Q: The target is an HMA domain-containing protein from Mesangiospermae, possibly a single domain of it.

Target sequence: MKQKIVMKVQMNCEKGRTKAMKIAAVAEGVISVAIEREKSLVVVIGDGVDLVSLAGSLRKKLGSATIESVQEVKAESAKKKDPIICYSQYPQYPMYICSGF

Starting minibinder: SRKEMLRIMKNSLIKQLESYAKIIEGKDDEEAKREFRKNKKKVKRLRHKSSSKDLKEYRKSMKKLMDVIIEHADDNADFAVNIYLNMRAILRQ

Computed backbone of the complex, before any changes:
Amino acid sequence: MKQKIVMKVQMNCEKGRTKAMKIAAVAEGVISVAIEREKSLVVVIGDGVDLVSLAGSLRKKLGSATIESVQEVKAESAKKKDPIICYSQYPQYPMYICSGF
Amino acid sequence: SRKEMLRIMKNSLIKQLESYAKIIEGKDDEEAKREFRKNKKKVKRLRHKSSSKDLKEYRKSMKKLMDVIIEHADDNADFAVNIYLNMRAILRQ
């Protein structure tokens, strides 16, 4: 079951944001990680993510982490077009991300 | 198709790894540089091979690259994390 997990995390500096991204990325089941800096949110899409472990790791390293929402995400491959155009999400680095995972 | 998507992802990953190589070459860790170069070459060579032996070697090299990338992601975490997760998505197939 794929989930969208939104967490409010204390990220007062660039090092804190780096830690949040690394902790989320290596967690079991995580598919994507996004940071909403202005809202101090870490947004994770994952499958079978242990929410307690993930939030605990973030809280331990960054001081606070609160789960704001968890929503089921249905991947409807029959309704979605085949690979969405892959864009560079990081303007300084040429890279391509295909959605659908 | 799913196989076509995977082929596109594997080719796109090579472009990402070439760009990330420039970052890792600037690090003061000669073992990491050596491991990255070696395994990038293997991943590029093996990405479209289908034998059991080649797939096993591909996955092994992918995991070694993932370890180097996440270990050295301090200043480029956004880029590194994106590559790491794309590599994990490829390996789940």

All structures and binding effects here are computed predictions, not measurements.

What happens with glutamate in place of the binder's Ile70 and isoleucine in place of its Ala89?

A: This mutant is expected to be a far weaker binder than the starting design. Ile70, in binder helix 3, rests against target Val26, and Ala89, in helix 4, against target Phe101. The mutant has no reliable predicted placement. A charge on a hydrophobic contact or crowding near Phe101 could be responsible, but the two cannot be separated.

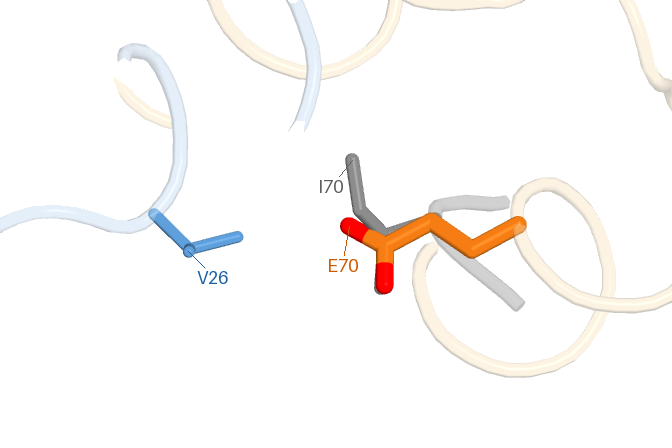
Glutamate in place of binder Ile70, overlaid on the earlier pose near target Val26, with the old side chain gray, the new one orange and target residues blue. Throughout, dashed lines are the polar contacts of just the one model drawn; the discussion ignores those that don't recur across predictions.

Q: What about methionine in place of Asn82 and arginine in place of Ile83?

A: The pair is predicted to weaken binding greatly. Neither original residue, both in binder helix 4, touches the target consistently, and the mutant cannot be placed with confidence, so the contacts do not explain the loss.

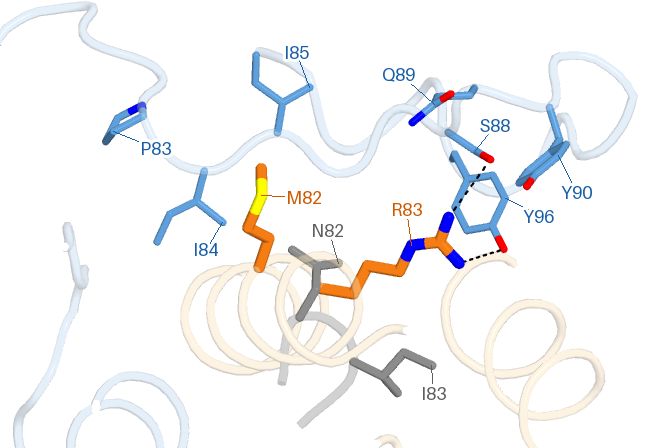
Methionine in place of binder Asn82 and arginine in place of Ile83, with target residues including Gln89, Tyr90 and Tyr96.

Q: How does the binder fare with tyrosine in place of Asn76 and valine in place of Leu85?

A: These are expected to hurt badly. The binder's loop residue Asn76 hydrogen-bonds to target Tyr93, while Leu85, in helix 4, sits among target Ala25, Val30, Ile31, Ser32 and Val33. The shorter valine may underfill that patch, but no dependable complex emerges, and the tyrosine could also matter.

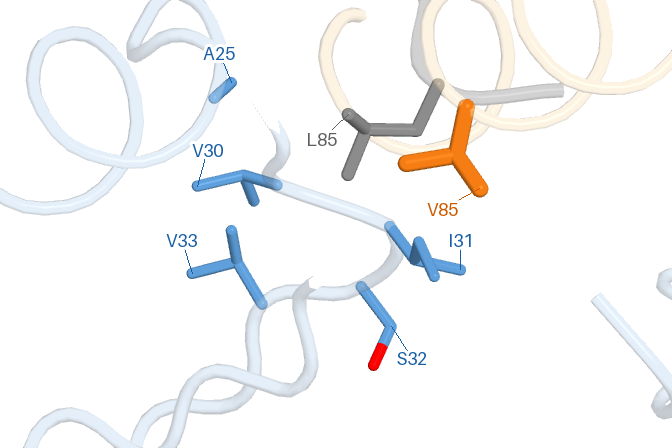
Valine in place of binder Leu85, overlaid on the earlier pose beside target Ala25 and Val30 through Val33.

Q: And lysine in place of Glu30, with aspartate in place of Asn76?

A: This mutant is expected to be a much stronger binder, and it becomes the best design so far. Position 30, in binder helix 2, has no lasting target contact either way, and Asp76 gives up the hydrogen bond to target Tyr93. The gains lie elsewhere: the backbone of binder Ala73 hydrogen-bonds to target Lys22, and binder Phe79 meets target Tyr90. The loop may settle more favorably, though neither substitution can take the credit alone. Both are carried forward.

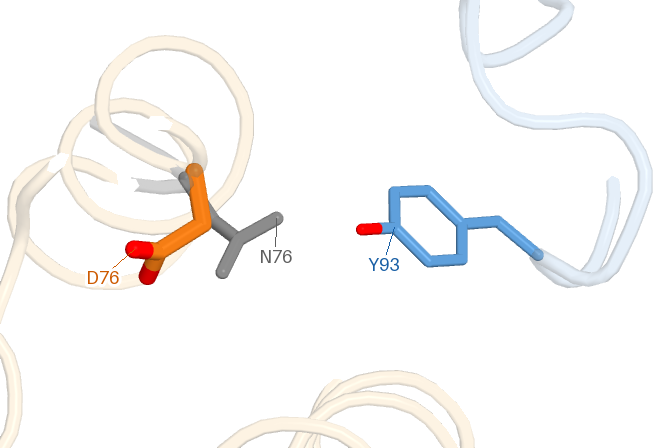
Aspartate in place of binder Asn76, shown with target Tyr93.

Q: On that design, what does glutamate in place of Ser19 do?

A: Predicted binding is about the same, so serine stays. Ser19, in binder helix 1, lies against target Tyr93, whereas glutamate only grazes target Gln92. That suggests the serine's contact contributes little.

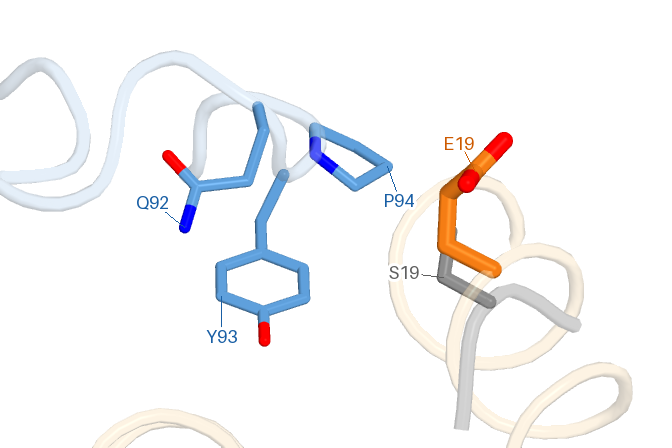
Glutamate in place of binder Ser19, with target Gln92, Tyr93 and Pro94.

Q: What about tryptophan in place of Ala77?

A: It is expected to hurt severely. Ala77, in binder helix 4, tucks against Thr18 and Met21 on the target's helix. With tryptophan there is no trustworthy bound arrangement, probably because its large ring cannot fit a space suited to a methyl group.

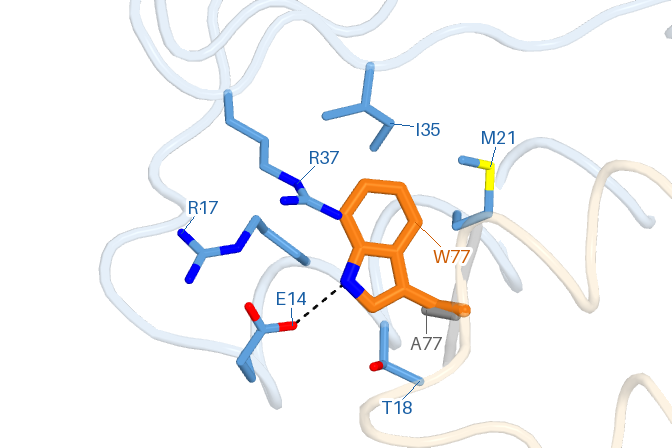
Tryptophan in place of binder Ala77, with target residues including Arg17, Thr18 and Met21.

Q: Suppose the binder has alanine in place of Ser19 and glutamate in place of Asp74?

A: Together they are predicted to weaken binding. Alanine keeps the contact with target Tyr93. In the binder's loop, Asp74 forms a salt bridge with target Lys15, but glutamate merely brushes target Thr18. Binder Ala77 also loses target Met21, and binder Arg92 loses its salt bridge to target Asp47. Side-chain length may matter at position 74, although this pair does not isolate it.

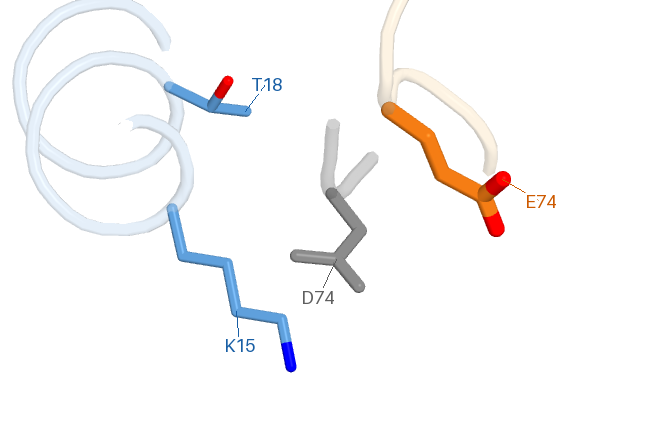
Glutamate in place of binder Asp74, with target Lys15 and Thr18.

Q: What comes of histidine in place of Ala77?

A: The mutant is expected to be a far weaker binder. Alanine's close fit against target Thr18 and Met21 gives way to an uncertain placement of the whole binder. Histidine is smaller and more polar than tryptophan, so their shared outcome suggests there is little room here.

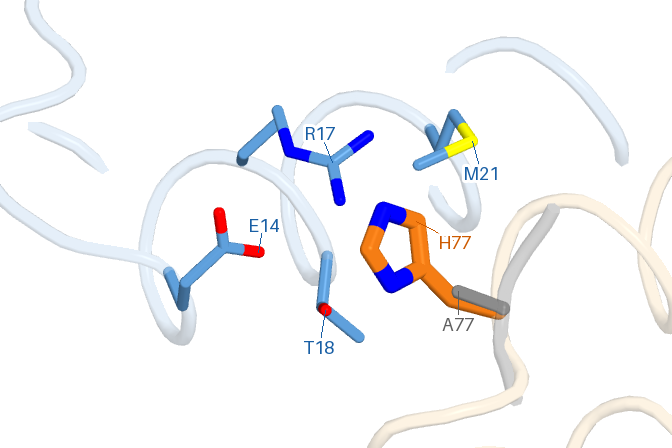
Histidine in place of binder Ala77, overlaid on the earlier pose with target Glu14, Arg17, Thr18 and Met21.

Q: And leucine in place of Asp74?

A: That alone is predicted to weaken binding sharply. Leucine's backbone hydrogen-bonds to target Thr18, but its uncharged side chain cannot keep the salt bridge to target Lys15. Binder Ala73 and Phe79 lose their packing against target Lys22 and Tyr90, and binder Arg92 parts from target Asp47. This polar neighborhood seems to suit a short acidic residue.

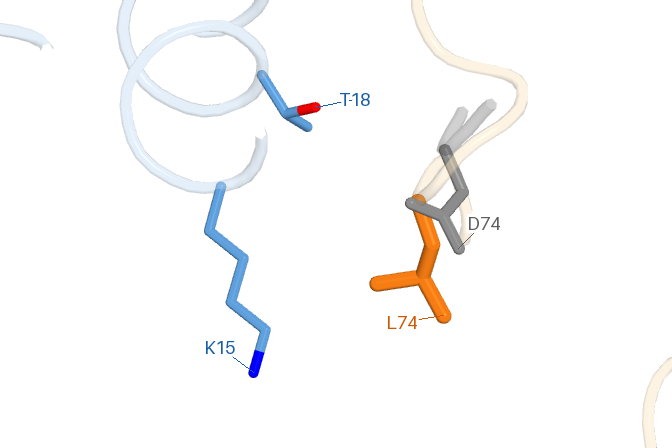
Leucine in place of binder Asp74, with target Lys15 and Thr18.

Q: How about glutamate in place of Leu85?

A: It is expected to hurt a great deal. Leucine nestles among target Ala25, Val30, Ile31 and Ser32, and the mutant has no convincing docked position. Burying a charge in this largely nonpolar patch probably costs glutamate its surrounding water with little in return.

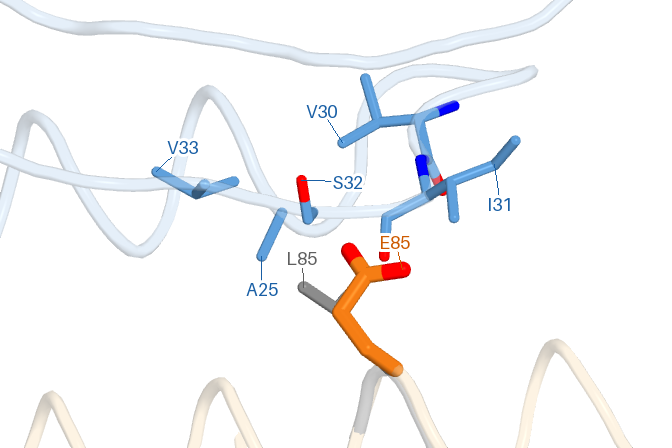
Glutamate in place of binder Leu85, overlaid on the earlier pose with target Ala25 and Val30 through Val33.

Q: What happens with isoleucine in place of Met9 and asparagine in place of Phe79?

A: This is expected to be a much weaker binder. In binder helix 1, Ile9 reaches target Pro83 and Ile84, where methionine has no stable contact. In helix 4, Phe79 lies against target Tyr90 and Tyr93, but asparagine hardly reaches Tyr93. The binder shifts, losing the backbone hydrogen bonds from its Ile70 and Ala73 to target Lys22, along with Ile70's contact with target Val26. Lost aromatic packing is a plausible cause, though Ile9 may contribute.

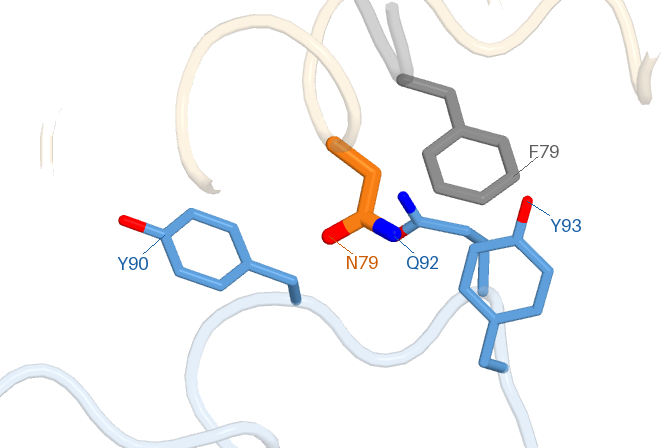
Asparagine in place of binder Phe79, with target Tyr90, Gln92 and Tyr93.

Q: And valine in place of Ser12, combined with glutamate in place of Ser19?

A: The combination is predicted to weaken binding greatly. In binder helix 1, Ser12 skims target Pro94 and Tyr96, while valine presses against Tyr96. Position 19 moves from target Tyr93 to Pro94. Binder Ala77 and Arg92 lose target Met21 and Asp47, respectively. Since Glu19 alone changes little, valine is the likely cause, by itself or together with the glutamate.

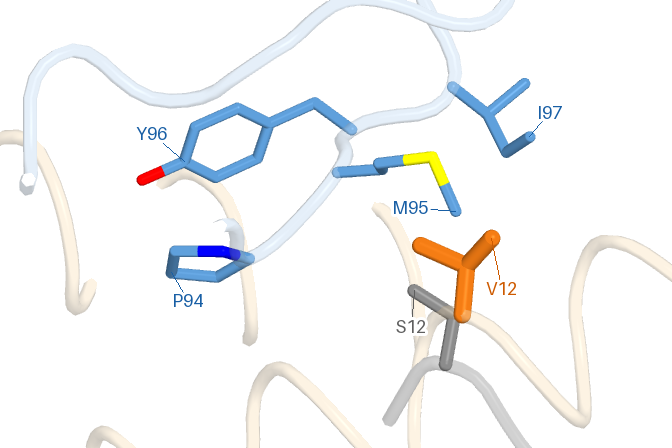
Valine in place of binder Ser12, with target Pro94, Met95, Tyr96 and Ile97.

Q: What about valine in place of Met5 and methionine in place of Asp78?

A: They are expected to hurt heavily. Val5, in binder helix 1, gains a contact with target Pro83. In helix 4, Met78 keeps aspartate's contact with target Met21 but forfeits its salt bridge to target Arg17. The binder repositions: its Asp67 pairs with target Lys22 and its Leu85 reaches target Val33, but the backbone bonds to Lys22 disappear, as does binder Ile70's contact with target Val26. The missing charge may matter, but its effect is not isolated.

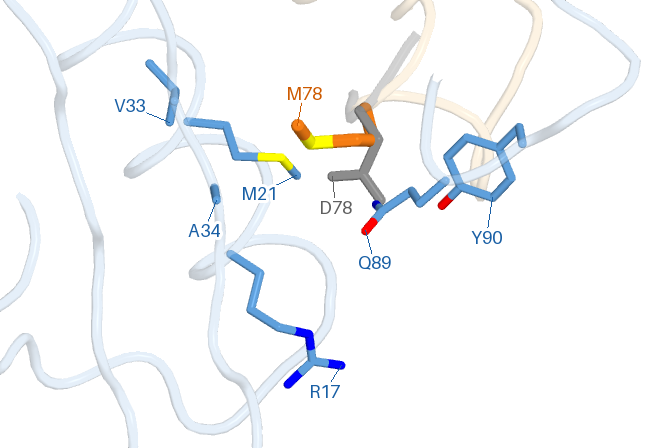
Methionine in place of binder Asp78, with target residues including Arg17, Met21 and Tyr90.

Q: What does lysine in place of Arg88 do?

A: It is predicted to strengthen binding, and it joins Lys30 and Asp76 in the best design so far. From binder helix 4, arginine hydrogen-bonds to the backbone of target Ala25, Val26, Ala27 and Val30, and lysine keeps these except for Val26. Binder Leu85 gains target Val33, while binder Ala77 and Phe79 lose target Met21 and Tyr90. Lysine's compact charged tip may better suit the carbonyls where the target's helix ends, though the contacts alone do not settle why.

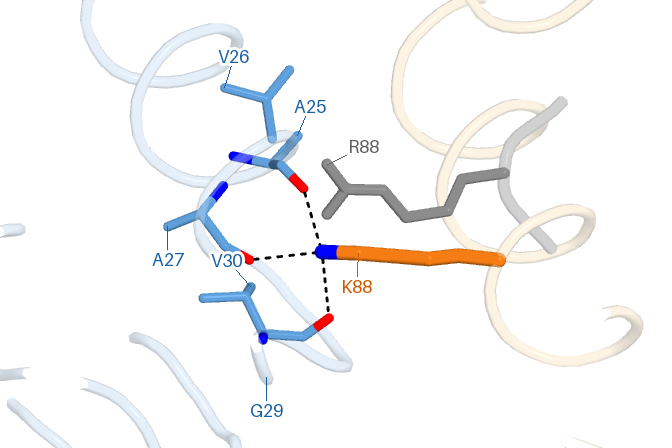
Lysine in place of binder Arg88, with target Ala25, Val26, Ala27, Gly29 and Val30.

Q: From there, what about phenylalanine in place of both Ser19 and Asp74?

A: That mutant is expected to be a far weaker binder. In the best design so far, Ser19 touches target Pro94 and the Asp74 backbone bonds to target Thr18. Both new rings instead lean on target Tyr93, and the binder moves. Its Met9 and Val81 gain target Pro83 and Lys22, but its Ala73 loses Lys22 and its Leu85 loses target Val33. The rings may draw the binder out of a better alignment.

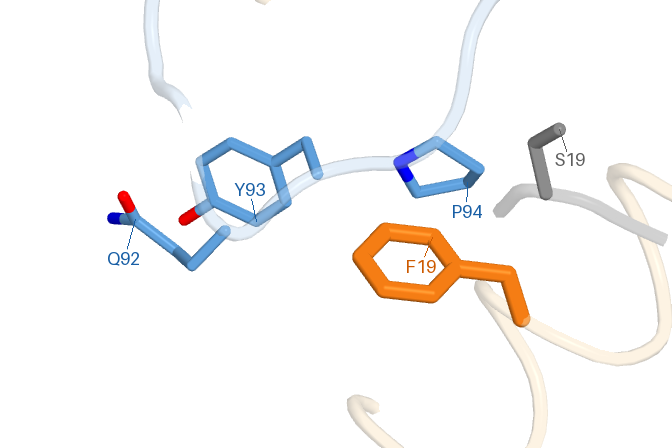
Phenylalanine in place of binder Ser19, with target Gln92, Tyr93 and Pro94.

Q: And tyrosine in place of both Asp75 and Arg92?

A: This pair is expected to hurt. Binder Asp75, in the loop, lightly touches target Tyr90, and Arg92, in helix 4, now just grazes target Gly29 and Asp47. Neither tyrosine finds a lasting partner. The binder shifts, bringing its Asp78 near the like-charged target Glu14, separating its Ile23 from target Tyr93 and breaking the backbone bonds to target Lys22. Either substitution could underlie these indirect costs.

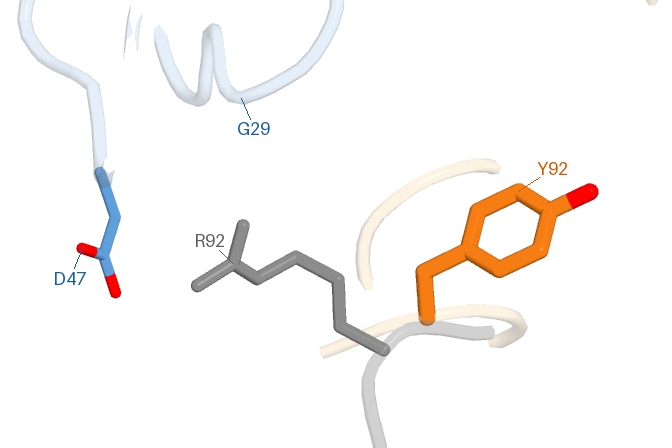
Tyrosine in place of binder Arg92, with target Gly29 and Asp47.

Q: How does the binder fare with isoleucine in place of Met9 and lysine in place of Ala77?

A: These are predicted to weaken binding by a wide margin. Ile9 gains target Ile97 and Phe101, and Lys77 still touches target Thr18, but the binder is displaced. Its Gln16 bonds to the backbone of target Met95 and its Tyr20 meets target Tyr93. However, its Ile70 leaves target Val26, the backbone bonds to target Lys22 break, and its Lys63 approaches that same positive residue. Crowding at position 77 would fit the tryptophan and histidine results, although Ile9 is never tested alone.

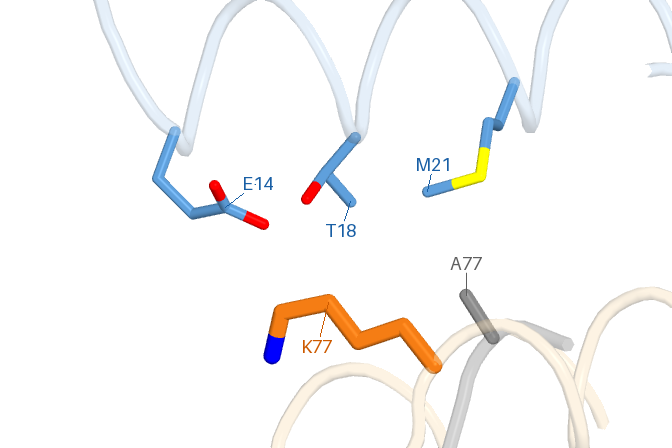
Lysine in place of binder Ala77, with target Glu14, Thr18 and Met21.

Q: Which design is best overall?

A: It has lysine in place of Glu30, aspartate in place of Asn76 and lysine in place of Arg88. It is expected to be a much stronger binder than the starting design, and its interface is predicted with confidence.

Final sequence: SRKEMLRIMKNSLIKQLESYAKIIEGKDDKEAKREFRKNKKKVKRLRHKSSSKDLKEYRKSMKKLMDVIIEHADDDADFAVNIYLNMKAILRQ

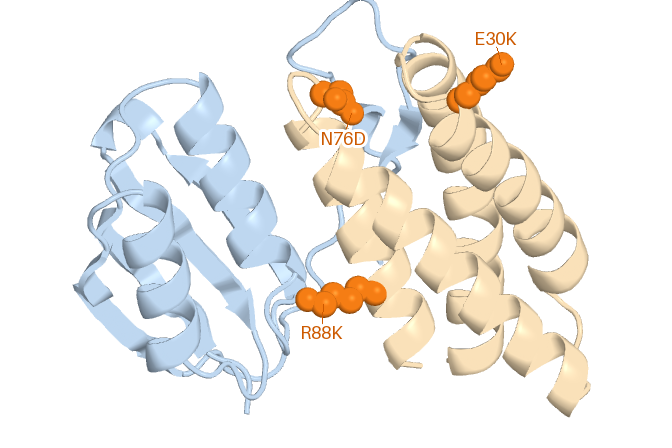
The whole final complex, with the target pale blue, the binder pale orange and the binder's Lys30, Asp76 and Lys88 side chains as orange spheres.

Q: What does this target want from a binder?

A: The predictions favor a close, nonpolar fit along the target's helix and neighboring strand. That means a tiny alanine at binder position 77 against target Thr18, with binder Ile70, Val81 and Tyr84 covering the stretch from target Met21 to Val26. Binder Leu85 reaches from target Ala25 to the strand at Ile31 through Val33, and binder Ile23 adds packing against target Tyr93.

Around that core, they favor well-placed polar groups: binder Asp78 paired with target Arg17, aspartate at binder position 74, and lysine over arginine at 88 to meet the target's backbone. Binder Lys30 and Asp76 are favored as a pair, despite lacking stable target contacts.

They disfavor bulk at binder position 77, a negative charge at 85 and leucine at 74. Paired substitutions also suggest caution about replacing binder Asp78 or Phe79. New contacts elsewhere repeatedly fail to compensate when the binder shifts and its backbone around Ile70 and Ala73 loses hydrogen bonding to target Lys22.